# Shaping a helical minibinder against a bacterial hydroxymethyltransferase

The starting design is a 65-residue minibinder with two helices. It lies against 3-methyl-2-oxobutanoate hydroxymethyltransferase from a Flavobacteriaceae bacterium, whose sequence here may be just one domain.

Target: MQFTKRTLIVLMIFSIGSLFGQSKPSDLVKTFFEDFHRQDTLQLANHFVSDAVMKSISQDATGQTKISTLAIERFVQSIGSMPSNRKFEEKILAYEVKEDGLMAKVWTPYEFYIDQKLSHTVVNLFVLSKINEEWKIVFLIDTRYR

Starting binder: SLSEEEKEKKIQKIMKEADAFEAEMDRLYEEWEKNGGSPEEKEALNQRYNPEQWSFDFRIAEVNQ

Folding the sequences together gives this model.
């Protein structure tokens, strides 16, 4: 008789189910970076609302500010296209959160490394909305430095 | 090893090449959209764009060694 094993399995399943009902704004952003790192294009896209806006701020070669608007599909496909023979690392330096009920912002300075060499530094501002008990990205803007 | 000045010159050259590439690709995507936006042609543009845009980041990382 294996009553004790069956009881433990039921309790473990029940406990896991209870934990899935909670999420913080920073948990969404941590999952975003996990999906980014795995190049999981489907899950990466799923973090955005359908009409989300993505922008990137950088300097052109002359030092002038350049602002680009990115289609989410192109962003996601770009991440999925990074060659598998290169090793990349996202070193997230902070998760700075402000939350107001149905809205949150998350500020993430980070460094991007390719083969252990610094490629660029980034600061993200994620603007999130709570929709059906899930945080979704409605606006994402970054600054990029070489 | 390169001096900091030599690194900066190399990075600036890579950035000029990246700027030119982005401008050309933006022009091609605009033309594709005006010509009916076929998914097959978009995929061909994506296959040119995606690996090349990454190459600039790889080259910058190599300079910062």
């Amino acid at each position: 008789m294996q009553f004790t094993k069956r009881t433990l399995i039921v309790l473990m399943i029940f406990s896991i189910g209870s934990l899935f009902g909670q999420s913080k704004p920073s948990d969404l952003v941590k999952t975003f970076f996990e999906d980014f790192h795995r190049q999981d294009t489907l899950q990466l896209a799923n973090h955005f609302v359908s009409d989300a806006v993505m922008k990137s701020i950088s300097q052109d070669a002359t030092g002038q500010t350049k602002i680009s608007t990115l289609a989410i599909e192109r962003f996601v496909q770009s991440i999925g296209s990074m060659p598998s023979n290169r090793k990349f690392e996202e070193k997230i330096l902070a998760y700075e959160v402000k939350e107001d009920g149905l809205m949150a912002k998350v500020w993430t300075p980070y460094e991007f490394y390719i083969d252990q060499k610094l490629s660029h530094t980034v600061v993200n501002l994620f603007v999130l909305s709570k929709i059906n008990e899930e945080w979704k990205i409605v606006f994402l803007i970054d600054t990029r430095y070489r | 090893s390169l001096s900091e000045e030599e690194k900066e010159k190399k990075i600036q050259k890579i950035m000029k090449e990246a700027d030119a590439f982005e401008a050309e690709m933006d022009r091609l995507y605009e033309e594709w959209e005006k010509n009916g936006g076929s998914p097959e042609e978009k995929e061909a543009l994506n296959q040119r764009y995606n690996p090349e845009q990454w190459s600039f980041d790889f080259r910058i990382a190599e300079v910062n060694q």

The binder's second helix makes most of the contacts. It runs along a target helix bearing Arg74, Gln77 and Ser78, passes Met82 and Arg86, and reaches the strand holding Lys117 and Ser119. The first helix mainly meets the target's Asp60 and Ala61.

All structures here are computed, and every verdict on binding is a prediction from a modelled interface, not a measurement. Each step makes substitutions in the parent, the best design so far, and only an improvement replaces it.

## 1. Lys16Asp

What happens when Lys16Asp reverses a charge on the first helix? The variant is expected to be a weaker binder, so the parent stays. Lys16 rests against the target's loop residue Ala61, which aspartate hardly reaches. The binder's Met15 and Asp19 also lose their hold on this region, despite gains elsewhere. An extra negative charge may be unwelcome near the target's Asp60.

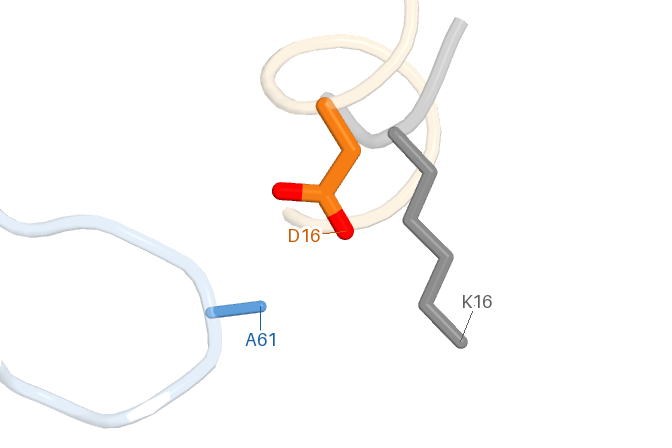
Lys16Asp beside target Ala61, with the old side chain gray, the new one orange and target residues blue. The close-ups each come from a single predicted structure, whose polar contacts are dashed; the discussion ignores those that don't recur across predictions.

## 2. Phe58Ala

How does the second helix respond to Phe58Ala? A stronger binder is expected, and this becomes the parent. Phenylalanine contacts the target's Met82, Pro83, Arg86 and Ile114, while alanine keeps only Arg86 and Ile114. The binder's Gln53 loses its hydrogen bond to target Ser78, but its Trp54 now reaches Pro83. Removing the ring may let the helix settle more comfortably.

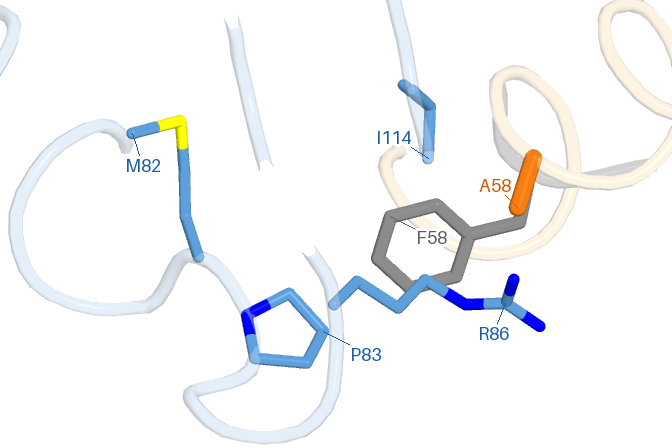
Phe58Ala with target Met82, Pro83, Arg86 and Ile114.

## 3. Trp54Leu

What of Trp54Leu, one turn earlier on that helix? This is expected to be a much weaker binder and is dropped. Tryptophan nestles among the target's Ser78, Ile79, Met82, Pro83 and Phe112, and hydrogen-bonds to Ser81 and the Ser78 backbone. With leucine, no reliable bound arrangement emerges. A smaller side chain with no hydrogen-bond donor probably cannot stand in for the indole ring.

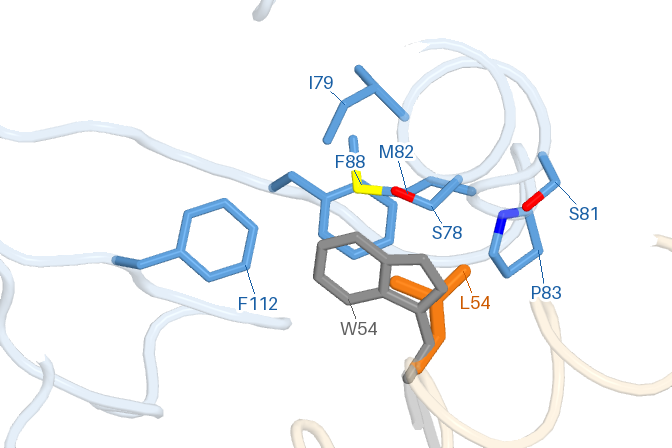
Trp54Leu amid target Ser78, Ile79, Ser81, Met82, Pro83, Phe88 and Phe112.

## 4. Trp54Val/Asn64Tyr

How does Trp54Val/Asn64Tyr fare? Again a far weaker binder is expected, and the parent stays. The pair removes both the tryptophan and an asparagine that hydrogen-bonds to the backbone of target Leu118, and the variant cannot be placed with any certainty. Step 3 suggests that losing tryptophan is enough to explain this, leaving the tyrosine's effect unknown.

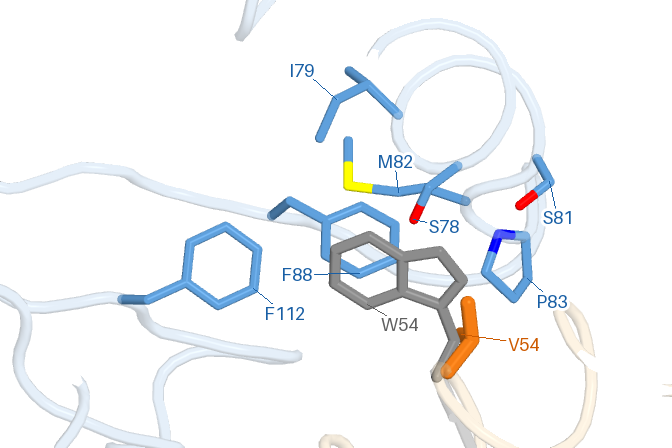
Trp54Val, laid onto the parent's pose, with target Ser78, Ile79, Met82 and Phe112 among the residues drawn.

## 5. Gln12Lys

Does Gln12Lys, on the first helix, change anything? Predicted binding is about the same, so it is not kept. In this parent, glutamine only grazes the target's Ala61. Lysine lies more fully against it, but extra contact at this edge seems to count for little.

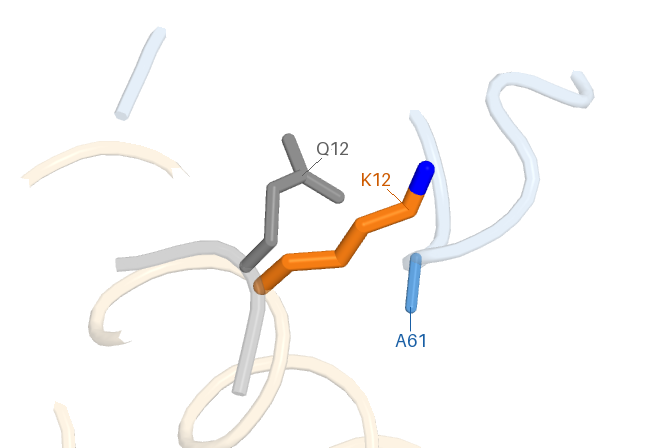
Gln12Lys next to target Ala61.

## 6. Asp57Leu/Glu62Asp

What follows from Asp57Leu/Glu62Asp, late in the second helix? The variant is expected to match the parent, which stays. Leucine gives up a salt bridge to target Arg146, gains contact with His120 and preserves the backbone hydrogen bond to Ser119. The shorter Asp62 lies less closely along target Lys117 but still forms salt bridges with it and Arg86. Gains and losses may cancel.

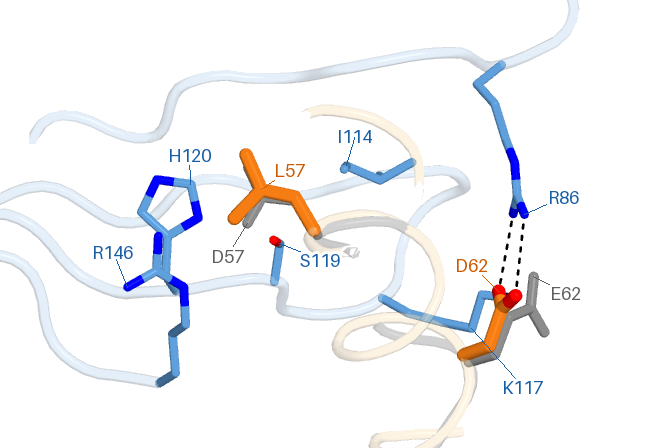
Asp57Leu/Glu62Asp with target Arg86, Ile114, Lys117, Ser119, His120 and Arg146.

## 7. Ala58Asp

What does Ala58Asp do? It is expected to make a much weaker binder, so alanine stays. Aspartate forms a salt bridge with target Arg86, but the close fit against Arg86 and Ile114 goes, as does the bridge from the binder's Glu62 to that arginine. The new charge seems merely to displace an existing partner, while sitting awkwardly beside a hydrophobic residue. Of the three side chains tried here, the small nonpolar one fares best.

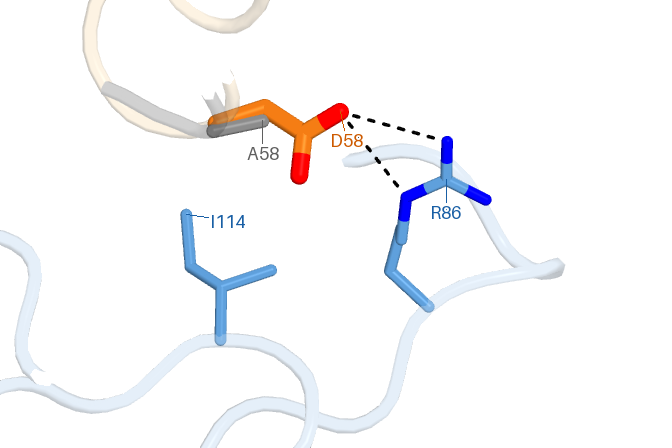
Ala58Asp with target Arg86 and Ile114.

## 8. Met15Arg/Glu43Phe

Where does Met15Arg/Glu43Phe, one substitution on each helix, lead? To what is expected to be a far weaker binder, and neither is kept. Methionine leans on the target's Ala61, whereas arginine only brushes Ala61 and Arg146. Phenylalanine cannot make Glu43's hydrogen bond to target Gln77, and the binder's Trp54 loses its bond to Ser81. Either substitution could be responsible.

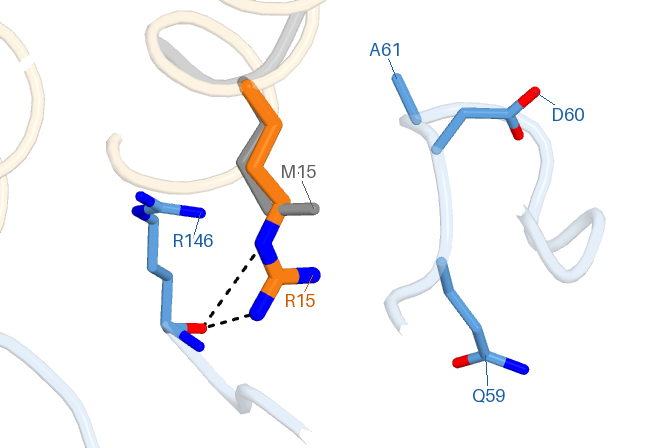
Met15Arg near target Gln59, Asp60, Ala61 and Arg146.

## 9. Asn50Phe/Ile60Val

And Asn50Phe/Ile60Val, both on the second helix? This is expected to be a stronger binder and becomes the parent. Asparagine touches the target's Ser78 and Ser81, while phenylalanine spreads over Arg74 and Gln77 as well. Valine stays against target Arg146, as isoleucine does, and the binder's Asn46 switches its hydrogen bond from Gln77 to Arg74. A flat ring can cover the carbon-rich stems of polar side chains, which may help, though neither substitution is tested alone.

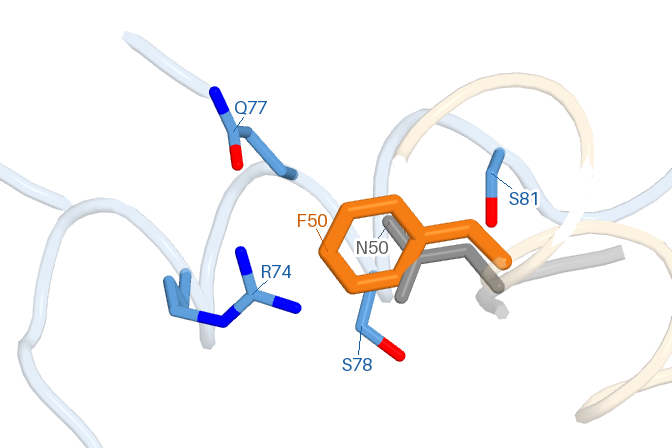
Asn50Phe with target Arg74, Gln77, Ser78 and Ser81.

## 10. Ala18Glu

What comes of Ala18Glu on the first helix? The expected result is a stronger binder, and it is carried forward. Alanine has no lasting contact with the target, but glutamate reaches Arg146 and forms a salt bridge. The binder's Gln53 also regains its hydrogen bond to target Ser78. Unlike the acid in step 7, this one adds a charge pair without sacrificing a close fit, which may explain the gain.

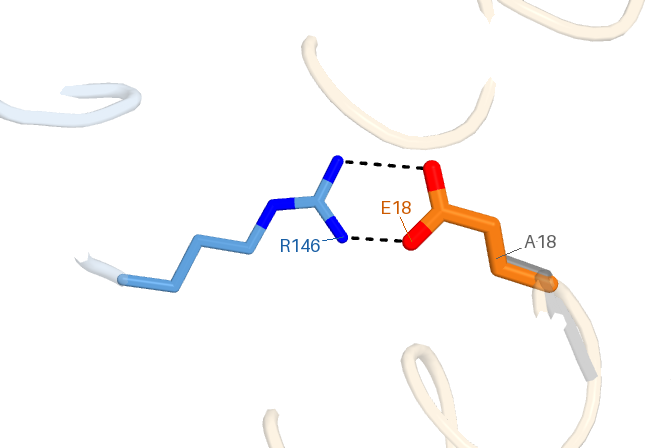
Ala18Glu with target Arg146.

## 11. Lys13Ala

Does Lys13Ala matter? The variant is expected to bind about as well as the parent and is not adopted. Neither side chain makes a persistent contact from this first-helix position, so the interface has little to gain or lose.

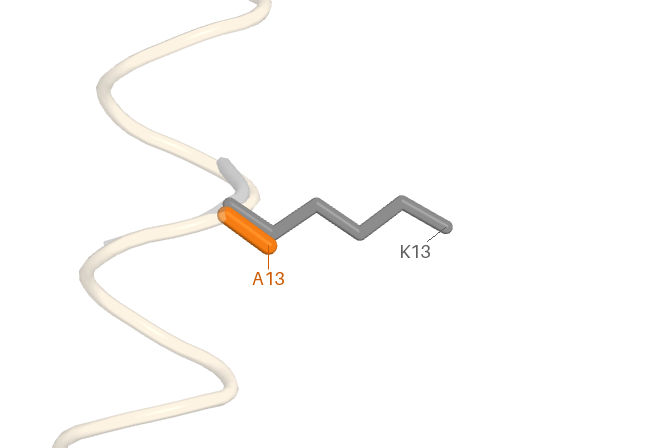
Lys13Ala, with no target residue near enough to draw.

## 12. Lys10Ala

What about Lys10Ala, a turn earlier? Predicted binding is essentially unchanged, and the parent stays. Here too, both side chains remain clear of the target, and removing a positive charge has no evident effect.

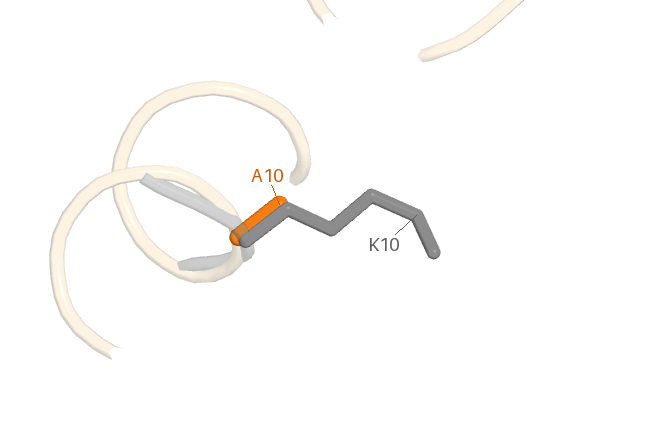
Lys10Ala, with no target residue close enough to show.

## 13. Glu18Ala/Phe50Asp

How does Glu18Ala/Phe50Asp compare? It is expected to be about as strong a binder as the parent, which is retained. The bridge to target Arg146 disappears, along with much of the ring's coverage. Aspartate instead pairs with target Arg74 and still touches Ser78, while the binder's Glu43 and Asn46 gain hydrogen bonds to Gln77. These may compensate, even though the binder's Tyr29 and Gln53 lose hydrogen bonds. Position 50 apparently need not be aromatic.

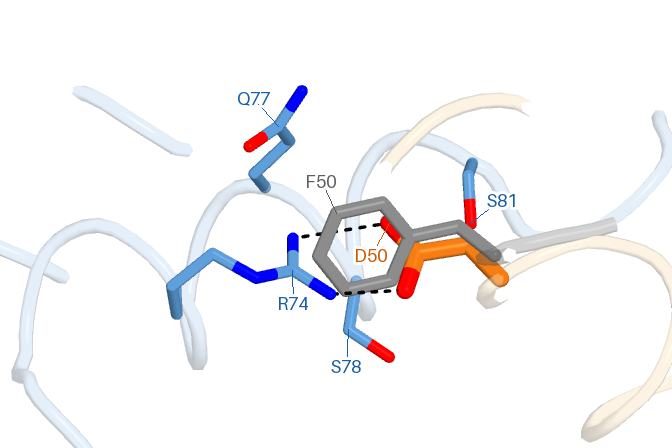
Phe50Asp with target Arg74, Gln77, Ser78 and Ser81.

## 14. Gln12Lys

What does Gln12Lys do in the current parent? Once more, no real change in binding is expected, and glutamine stays. This time both side chains only skim the target's Ala61, supporting the view that position 12 is peripheral.

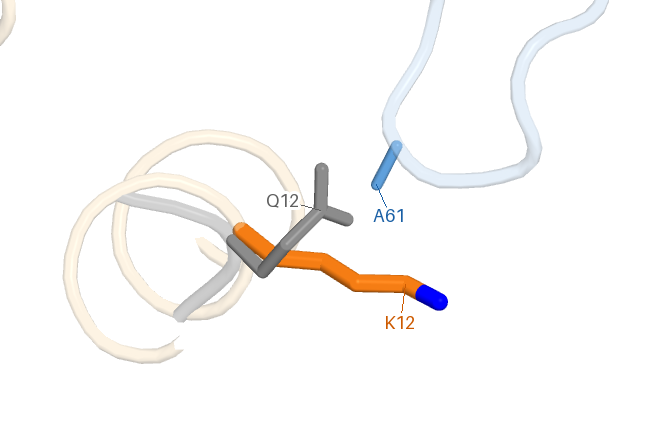
Gln12Lys beside target Ala61.

## 15. Ala61Asn/Glu62Trp

What happens with Ala61Asn/Glu62Trp, near the end of the binder's second helix? A much weaker binder is expected, and the pair is dropped. The binder's Ala61 fits against target Lys117 and Ser119; asparagine keeps the Ser119 contact and hydrogen-bonds to the Lys117 backbone. Tryptophan finds no stable partner, forfeiting Glu62's salt bridges to target Arg86 and Lys117. The binder's Asp57 also loses its backbone bond to Ser119. Lost charge pairing and a shifted helix are both plausible causes, and the substitutions cannot be separated.

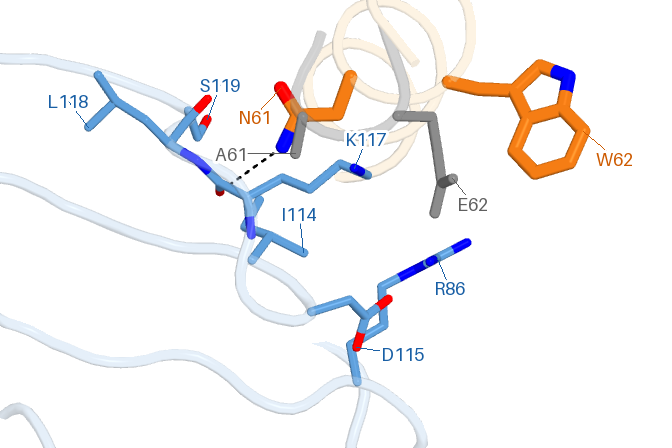
Ala61Asn/Glu62Trp with target Arg86, Ile114, Asp115, Lys117, Leu118 and Ser119.

## 16. Lys16Ile/Lys42Glu

What is the effect of Lys16Ile/Lys42Glu? The variant is expected to be level with the parent and is not kept. Isoleucine rests on target Ala61 much as lysine does. On the second helix, Glu42 turns a like-charge encounter with target Arg74 into a salt bridge, but the binder's Tyr29 and Asn46 lose their hydrogen bonds to that arginine. Arg74 may simply be trading partners.

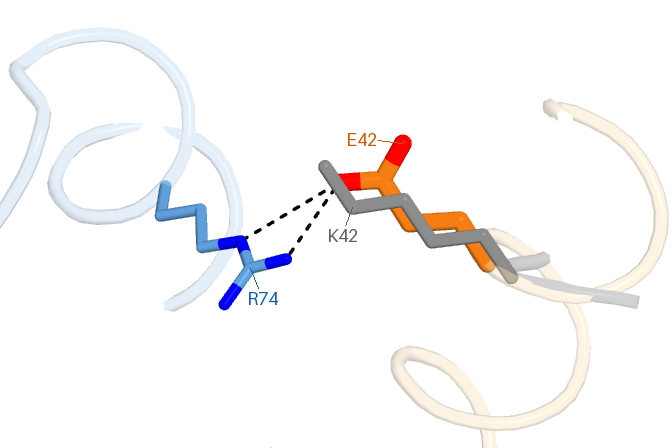
Lys42Glu with target Arg74.

## 17. Lys16Ala

How does Lys16Ala turn out? It is expected to be neither a stronger nor a weaker binder, so lysine stays. Alanine keeps only a faint contact with the target's Ala61. Since that loss is tolerated, aspartate's cost in step 1 probably reflects its charge more than its shortness, although the parents differ.

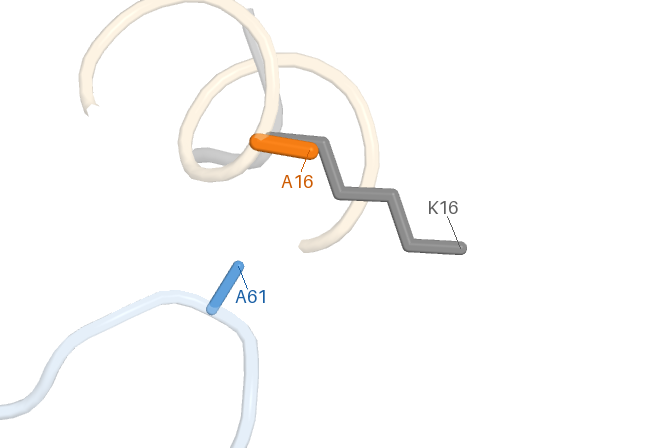
Lys16Ala beside target Ala61.

## What this target wants from a binder

The best design comes from step 10 and carries Ala18Glu/Asn50Phe/Phe58Ala/Ile60Val. It is expected to be a much stronger binder than the start, and its modelled interface is assigned with confidence.

Final binder: SLSEEEKEKKIQKIMKEEDAFEAEMDRLYEEWEKNGGSPEEKEALNQRYFPEQWSFDARVAEVNQ

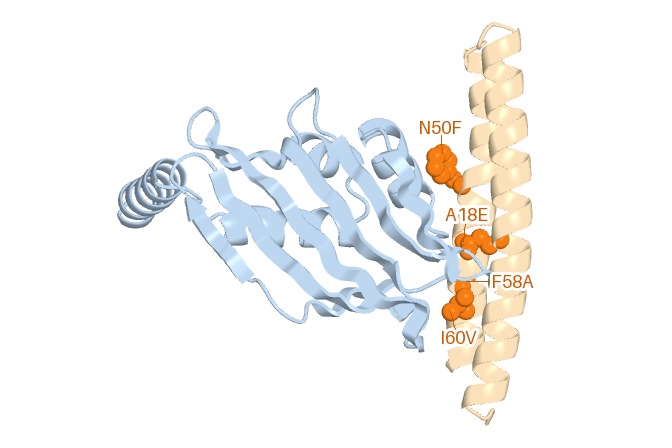
The final complex, with the target pale blue, the binder pale orange and side chains that differ from the start as orange spheres.

Above all, the predictions favor tryptophan at binder position 54, combining hydrophobic contact with the target's Ile79, Met82, Pro83 and Phe112 with hydrogen bonds to Ser78 and Ser81. Position 58 does best small and nonpolar, beside target Arg86 and Ile114. Phe50 and Val60 are favored as a pair, though aspartate at 50 is tolerated alongside Glu18Ala.

They also favor well-placed acids: binder Glu18 facing target Arg146, and probably glutamate or aspartate at 62 facing Arg86 and Lys117. Keeping the binder's Ala61 and the backbone hydrogen bond from position 57 to target Ser119 looks prudent, as does keeping its Met15 and Glu43, though that evidence comes from paired substitutions. Binder positions 10, 12 and 13 appear to matter little.

The predictions argue against smaller aliphatic residues at 54 and aspartate at 16 or 58. They also caution against assuming that any new salt bridge helps, since an acid may only take a target arginine away from a partner it already has.